Target, a YgjP-like metallopeptidase domain-containing protein from an Acidobacteriota bacterium: MQLPLVFDENPNQNPNENPCSNENQHAERRTLNAEPTHVLFVRHPRARRYILRVGDDGTVRVTVPRWGSKREARDFANGQRAWIERHLARLVVDRARRPPQLSRDDIAAGMARAKRELPPRLRELAALNGLAVARVSIRNQRWRWGSCNRGGHICLNWQLVAMPEWVRDYVLIHELMHLKRMDHSPRFWKLVAAACPAYREARAWLRAARSS

Starting antibody Fv: VH: DVQLQESGPSLVKPSQTLSLTCSVTGDSIIGDDWSWIRKFPGNRLEYMGYVLINGIIFYNPSLKSRISITRDTSKNQYYLDLNSVTTEDTATYYCANAPPQYWGQGTLVTVSA VL: DIVLTQSPATLSVTPGNSVSLSCRASQSLYNVLHWYQQKSHESPRLLIKYAKKLESGIPSRFRGRGRGTRFRLSINSVETEDFGMYFCQQFLQIQLTFGGGTKLEIK

Here is the predicted structure of the unmutated complex.
């Protein structure tokens, strides 16, 4: 039985914060069948194509290009129904093996530990390398373990406390080396490798420990 | 100061689910990564899986999809469920942080008809 | 997967003598390896972190050596409380693994 797309006029903003996107998004929720598979249509000024994505939470998202229309977006989603159904079915199997989402209390506790543990270690490593850190912030970021700006402000993801100490140290060293070089050139990686020879393995660990 | 205690049945029949609880005192379970490890009669240790502080879980592939590790932060406990057990699952089961530094006392679970 | 091979499987020793236990990795671990002791009817105990760092409260007769693929645990002048199982464990990869263990027993 083929189920129709249902146009939902109530635009529930799905807070699917993609940390790589800093642009305003226009979200419109739709159902794909009589049993609600809601499709979120998001216009993206830089998108060149319709892009279909299924999030870890089962959210189905279609990125609409600047030139795209509501009609074409719905037709695209309908043409992808079998793909959507297969990926949703795969997610059901995968979810049986994943933990629940973190509670607000869990995040607060993790943030508190990170604020106690990460800044002192960062400053210790900085001193060992003859560097000074202007400011350290602990953040709850989805897609980054850390960052550094030209002013020496280093942001660290609280989730680093989930890593072995040698893996955390890699991230801290990585951000400290940005005080010397703001790129990811071979010369940057030479600095990192000298301080952390196992950096490739640390990156693999971090990739495996990343949410979704 | 951190202490761990395993609890659950000492005897489980083949094909049933083995369910164990680890109770943690002296610190919050959200403050570390927590694991289940078992020791077989031949003294072989096996890392079954662990839950990271950020909620990500890693399972030993050899346990396929039989294993589930969950936690309840309000009770300061985490759990092991191992489905469809056989006599080859007879072992002493330990809870521990990851990599292990604090270990529970261990609980022997025998799988027998 | 990283395989850890411990040898010998069993080592019989008279108290007062010194011993050395081997752990070999299938690929370089750098120094990302721990050593554990487990006495009869007890939980495992962490002895040595990162190949060479003695854990607090562990007697100085224990010494870790090695880097890369070859690691050793030495016990100088074995005491009667040292008998039991010894395991190496790697945490370079997220799939954590133990070696097969060495049983240290009285001659």

The site took in the target's helix around D106, the stretch from W158 to W166, and the region from P197 to R210. Antibody residues carry VH or VL, bare residue names belong to the target, and numbering runs sequentially along each chain. At the start, CDR-H1 lay against D106, A109 and A162, while CDR-H2 covered W158, Q159, V161, A162, A209 and R210. The VL loops gathered around W166, E201 and W205. All structures and changes in binding were predicted by computer, and none was measured at the bench.

The first variant, VL I94T, scored above the starting design. In CDR-L3, the isoleucine had rested on W205 and A208, and the threonine kept only W205. Around it, VL L96 left W205, but VH Y50 came against that tryptophan, the VL F91 backbone hydrogen-bonded to it, and VL Y50 bonded to the W166 backbone. A smaller side chain may have let the neighbours settle around the two tryptophans. This variant became the baseline.

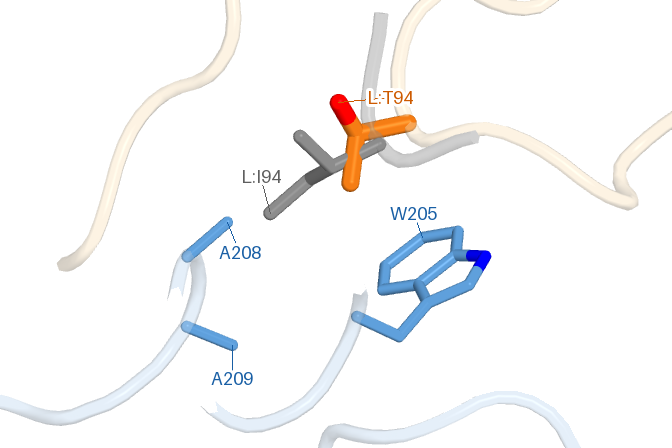
VL I94T beside W205, A208 and A209, with the old side chain gray, the new one orange and target residues blue. Each close-up shows one of several predicted models, with close polar atoms joined by dashes; some don't hold up in repeat predictions, and the text doesn't count them.

Combining VH N54F, VL Y30L and VL Y50F gave a far poorer predicted binder than the baseline. Each mutation removed a hydrogen-bonding group: VH N54 had bonded to Q159 and the A209 backbone, VL Y30 to E201, and VL Y50 to the W166 backbone. The variant could not be placed reliably on the target, so its contacts were unknown. Losing those polar links together was a plausible cause.

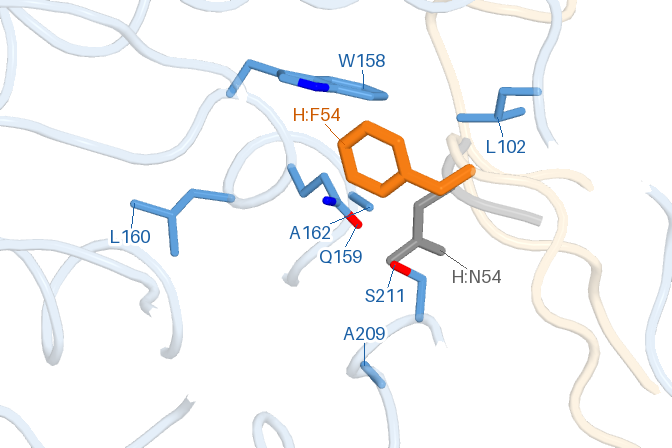
VH N54F, overlaid on the baseline pose near Q159, A162 and A209.

VL F91D, in CDR-L3, was predicted to destabilize the complex. The phenyl ring had lain against P164 and W166. Aspartate kept the backbone hydrogen bond to W166 but lost the packing and the backbone bond to W205, and VH Y50 and VL L92 also lost contact with W205. A new salt bridge from VH R71 to D106 was among gains that did not compensate. A short, charged side chain probably suited this nonpolar surface poorly.

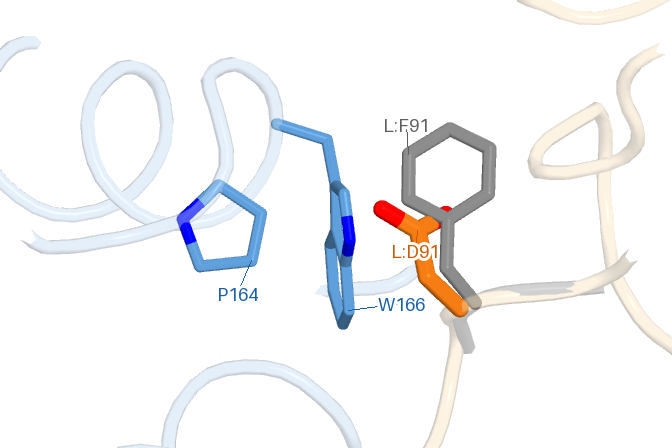
VL F91D next to P164 and W166.

The variant with VH G31R, VH F58V and VL Y50R scored far below the baseline. Previously, the VH G31 backbone had hydrogen-bonded to R113, VH F58 had covered W205, A208 and A209, and VL Y50 had both packed against and bonded to W166. No dependable pose emerged for comparison. Removing two aromatic rings could have hurt, as could placing a positive charge near R113, but the effects could not be separated.

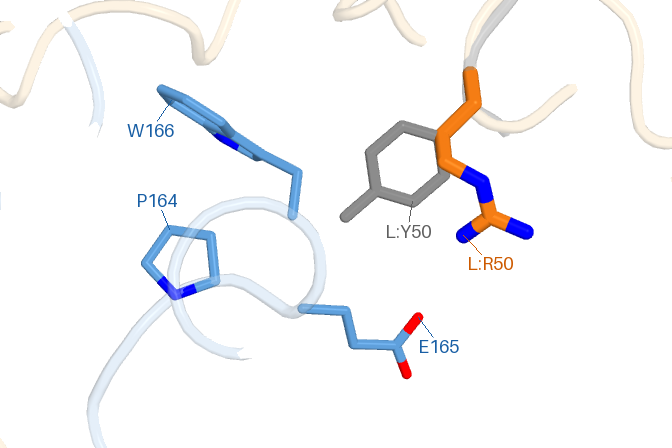
VL Y50R, superimposed on the baseline pose beside P164, E165 and W166.

VH I30Y, VH G31W and VL L92I together made a poorer predicted binder. In CDR-H1, the tyrosine added a hydrogen bond to D106 but gave up A109, while the tryptophan kept the backbone bond to R113 and added packing there. VL I92 still touched W166 and E201, without leucine's backbone bond to W205. Elsewhere, VH D33 left A162, VH I53 left W158 and VH Y50 left W205. The bulkier CDR-H1 may have gained local contacts at the expense of the wider fit, although no mutation was tested alone.

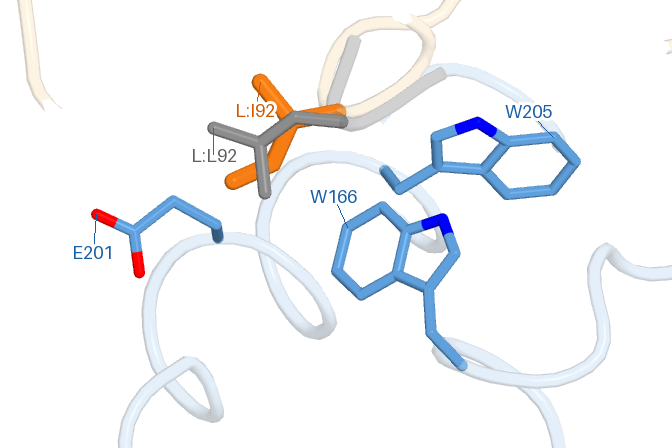
VL L92I among W166, E201 and W205.

With VH G55M, VL Y30Q and VL F91H, the design scored below the baseline. Methionine reached L102 from CDR-H2, where glycine had only grazed P99. In CDR-L1, glutamine preserved the hydrogen bond to E201 and the contact with A198, but lost the tyrosine's packing on P197 and E201. Histidine stayed on P164 and kept the backbone bond to W166, while losing the packing on W166 and the bond to W205. The VL losses may have outweighed any benefit from the methionine.

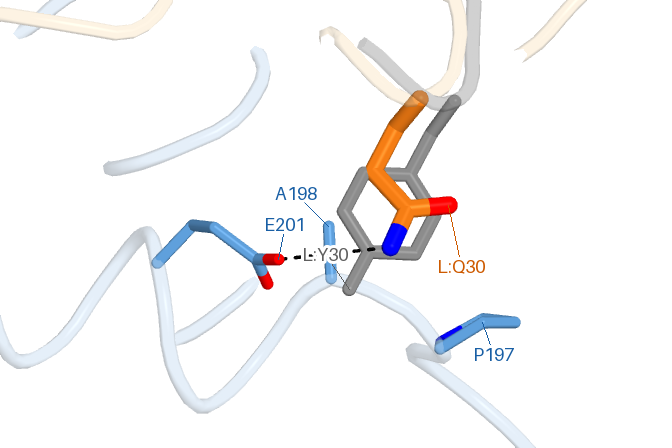
VL Y30Q with P197, A198 and E201.

The set of VH L52Y, VH I56S and VL V32A was predicted to destabilize the complex severely. In the baseline, VH L52 had sat at the edge of contact with A162, M163 and A209, VH I56 had lain along A209, R210 and S211, and VL V32 had touched W166. The modelled arrangement was too uncertain to read. Shrinking two hydrophobic side chains could have removed useful packing, and the tyrosine may have crowded CDR-H2.

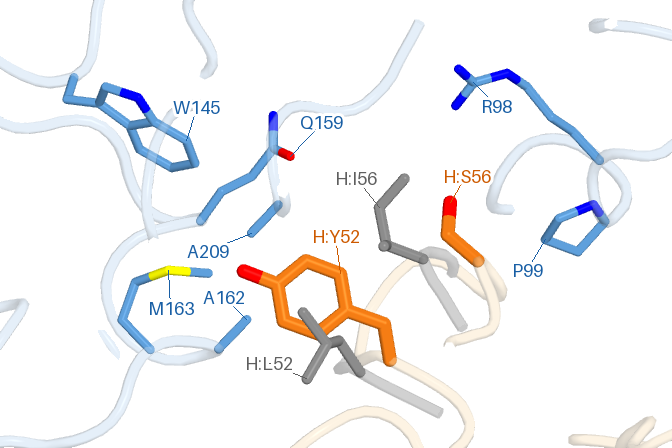
VH L52Y and VH I56S, placed on the baseline pose near A162, M163 and A209.

Introducing VH D33N, VH G55L and VL V32I produced a better predicted binder. VH D33 had simply touched A162, whereas asparagine, whose amide can donate a hydrogen bond, bonded to its backbone. Leucine filled space beside the target loop that glycine had scarcely reached, contacting P100, Q101 and L102. VL I32 stayed on W166, as valine had. In addition, VH I30 met D105, VH L52 met A162, and framework residue VH R71 formed a salt bridge with D106. The new loop packing and hydrogen bond were likely contributors, but the credit belonged to the set. All three mutations joined VL I94T in the new baseline.

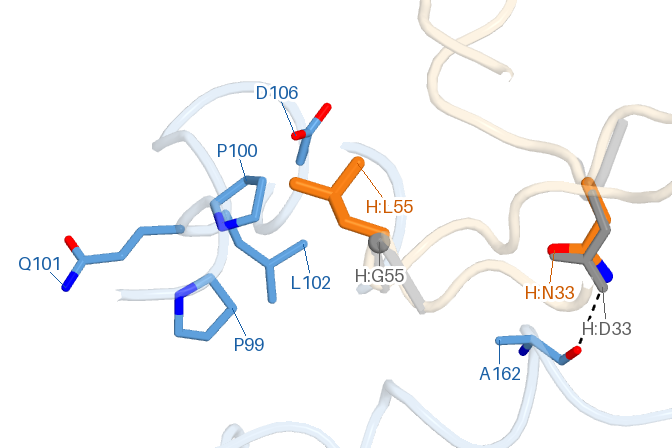
VH G55L and VH D33N with the P99 to L102 loop, D106 and A162.

VH D32Q scored about level with this baseline and was not kept. Both aspartate and glutamine only brushed R113 from CDR-H1. Although an acid near an arginine can look valuable, this peripheral charge appeared to contribute little.

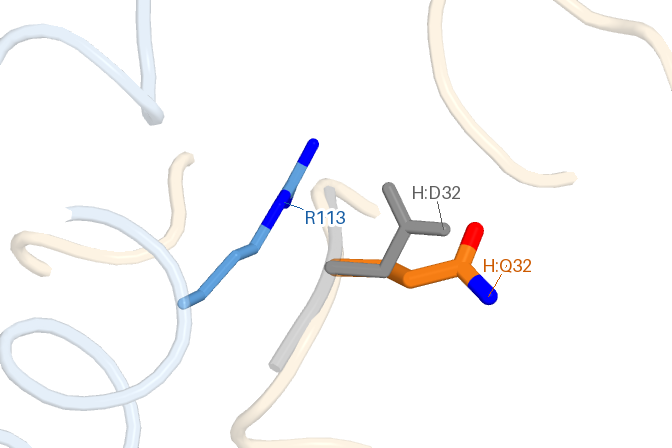
VH D32Q near R113.

The variant carrying VH I30Q, VH L52W and VH N54L was a much poorer predicted binder. Glutamine exchanged D105 and A109 for packing and a hydrogen bond at D106. Tryptophan bonded to the A162 backbone and spread onto M163 and A209. Leucine touched W158 and Q159 but could not make asparagine's hydrogen bonds to Q159 and the A209 backbone. The antibody shifted on the target, taking VH Y50 off W205 and VH I53 off V161, while VH I56 traded R210 for S212. Added bulk, the missing polar anchor or both may have displaced CDR-H2.

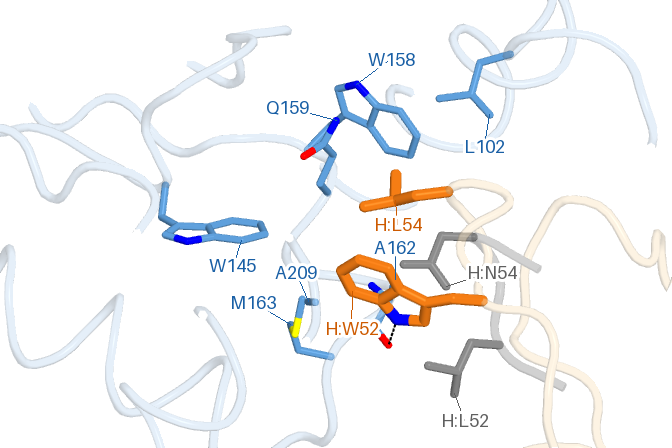
VH N54L and VH L52W among W158, Q159, A162, M163 and A209.

VL L92M left the predicted stability of the complex essentially unchanged, and the baseline retained leucine. Methionine lay against W166 and E201 just as leucine had, though the backbone hydrogen bond to W205 disappeared. That bond therefore seemed dispensable, and its loss was unlikely to explain the earlier result with VL L92I on its own.

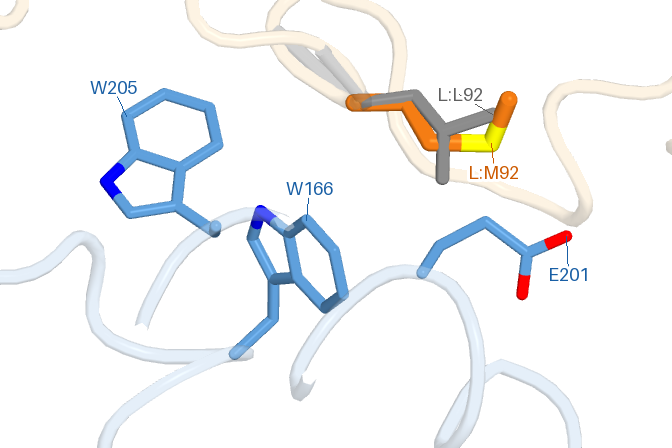
VL L92M beside W166, E201 and W205, with the baseline antibody overlaid on the variant's pose.

Together, VH N54F, VH F58V and VL Y50F scored far below the baseline. VH F54 touched L102, Q159, A162 and M163, but the hydrogen bonds to Q159 and A209 were gone. Valine lost the ring's coverage of W205, A208 and A209 and merely skimmed S212. VL F50 packed against E165 and W166 but lacked the hydroxyl to bond to the W166 backbone. Broader nonpolar contact apparently did not replace what was removed. Every variant that replaced VH N54 had fared very poorly, though always alongside other mutations.

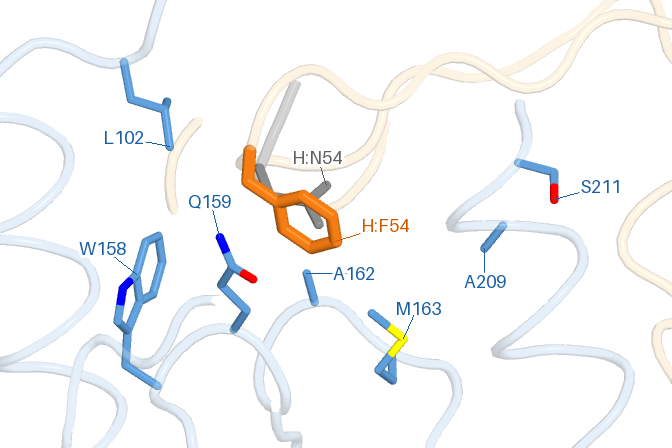
VH N54F surrounded by L102, Q159, A162, M163 and A209.

VL T94V was neither a better nor a poorer predicted binder, so threonine stayed. Valine kept the contact with W205, although VH F58 slipped off that residue. Valine is close to threonine in shape but has no hydroxyl, which suggested that the earlier gain over isoleucine came from size more than polarity.

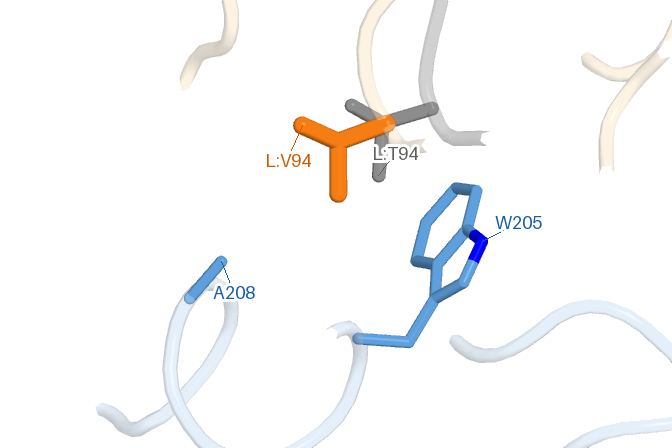
VL T94V next to W205 and A208.

With VL F91Y, the design scored about the same as the baseline, which was left as it was. Tyrosine kept the packing on P164 and the backbone hydrogen bonds to W166 and W205, but no longer packed against W166. Set beside the aspartate and histidine variants, this suggested that a six-membered aromatic ring helped hold CDR-L3 where both bonds could form.

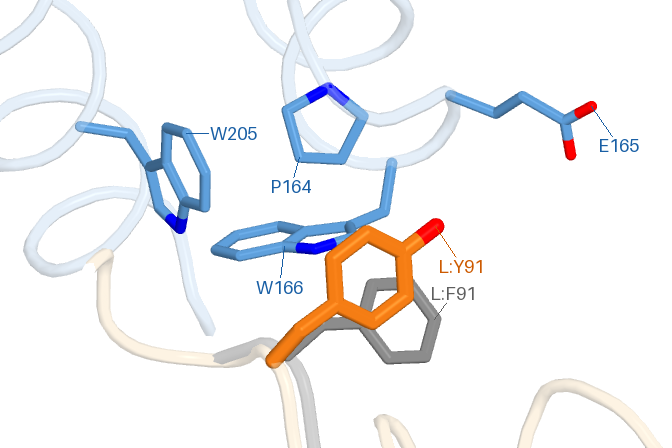
VL F91Y with P164, E165, W166 and W205.

VH G31N was predicted neither to stabilize nor to destabilize the complex, and was not adopted. The hydrogen bond to R113 survived, consistent with its being made by the CDR-H1 backbone. VH I30 lost D105 and VH F58 lost W205 at no evident cost.

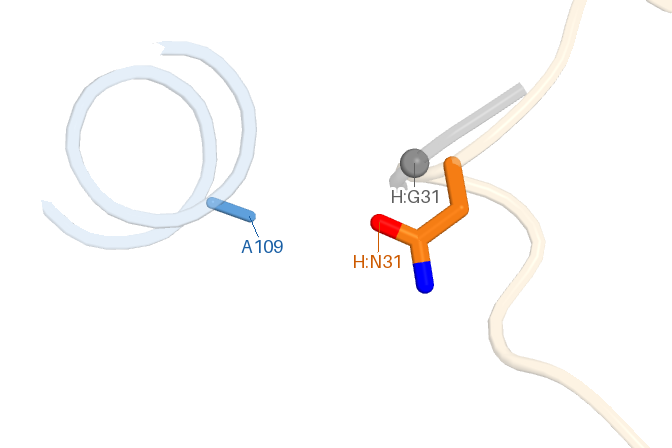
VH G31N near A109.

The best design overall carried VH D33N, VH G55L, VL V32I and VL I94T. It scored far above the starting Fv, and its interface was predicted with confidence.

Final sequence: VH: DVQLQESGPSLVKPSQTLSLTCSVTGDSIIGDNWSWIRKFPGNRLEYMGYVLINLIIFYNPSLKSRISITRDTSKNQYYLDLNSVTTEDTATYYCANAPPQYWGQGTLVTVSA VL: DIVLTQSPATLSVTPGNSVSLSCRASQSLYNILHWYQQKSHESPRLLIKYAKKLESGIPSRFRGRGRGTRFRLSINSVETEDFGMYFCQQFLQTQLTFGGGTKLEIK

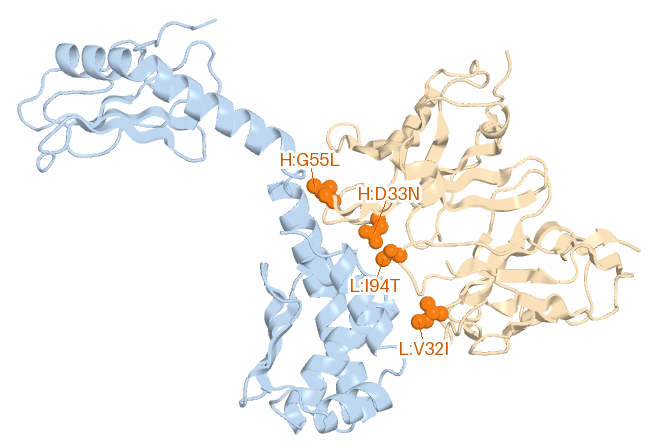
The whole final complex, with the target pale blue, the antibody pale orange and side chains that differ from the start as orange spheres.

The predictions favored a binder that surrounded W166 and W205 with aromatic and medium-sized hydrophobic side chains. VL I32, VL Y50, VL F91 and VL L92 met W166, while VH Y50, VH F58 and VL T94 met W205. Phenylalanine or tyrosine served at VL 91, leucine or methionine at VL 92, and a compact threonine or valine at VL 94. In CDR-H2, the favored pattern was aliphatic packing, with VH I53 on W158, V161 and A162, VH L55 on the P100 to L102 loop, and VH I56 along A209 to S211.

The best model also had polar links among these contacts: asparagines at VH 33 and VH 54, tyrosine hydroxyls at VL 30 and VL 50, and salt bridges from VH R71 to D106 and VL K49 to E165. The predictions argued against aspartate at VL 91. Less directly, since the evidence came from combined mutations, they argued against stripping out the hydrogen-bonding side chains, shrinking VH I56, VH F58 or VL I32, and putting bulky residues at VH 31 or VH 52. Extra contacts at one position were no sign of better predicted binding when the established fit was lost elsewhere.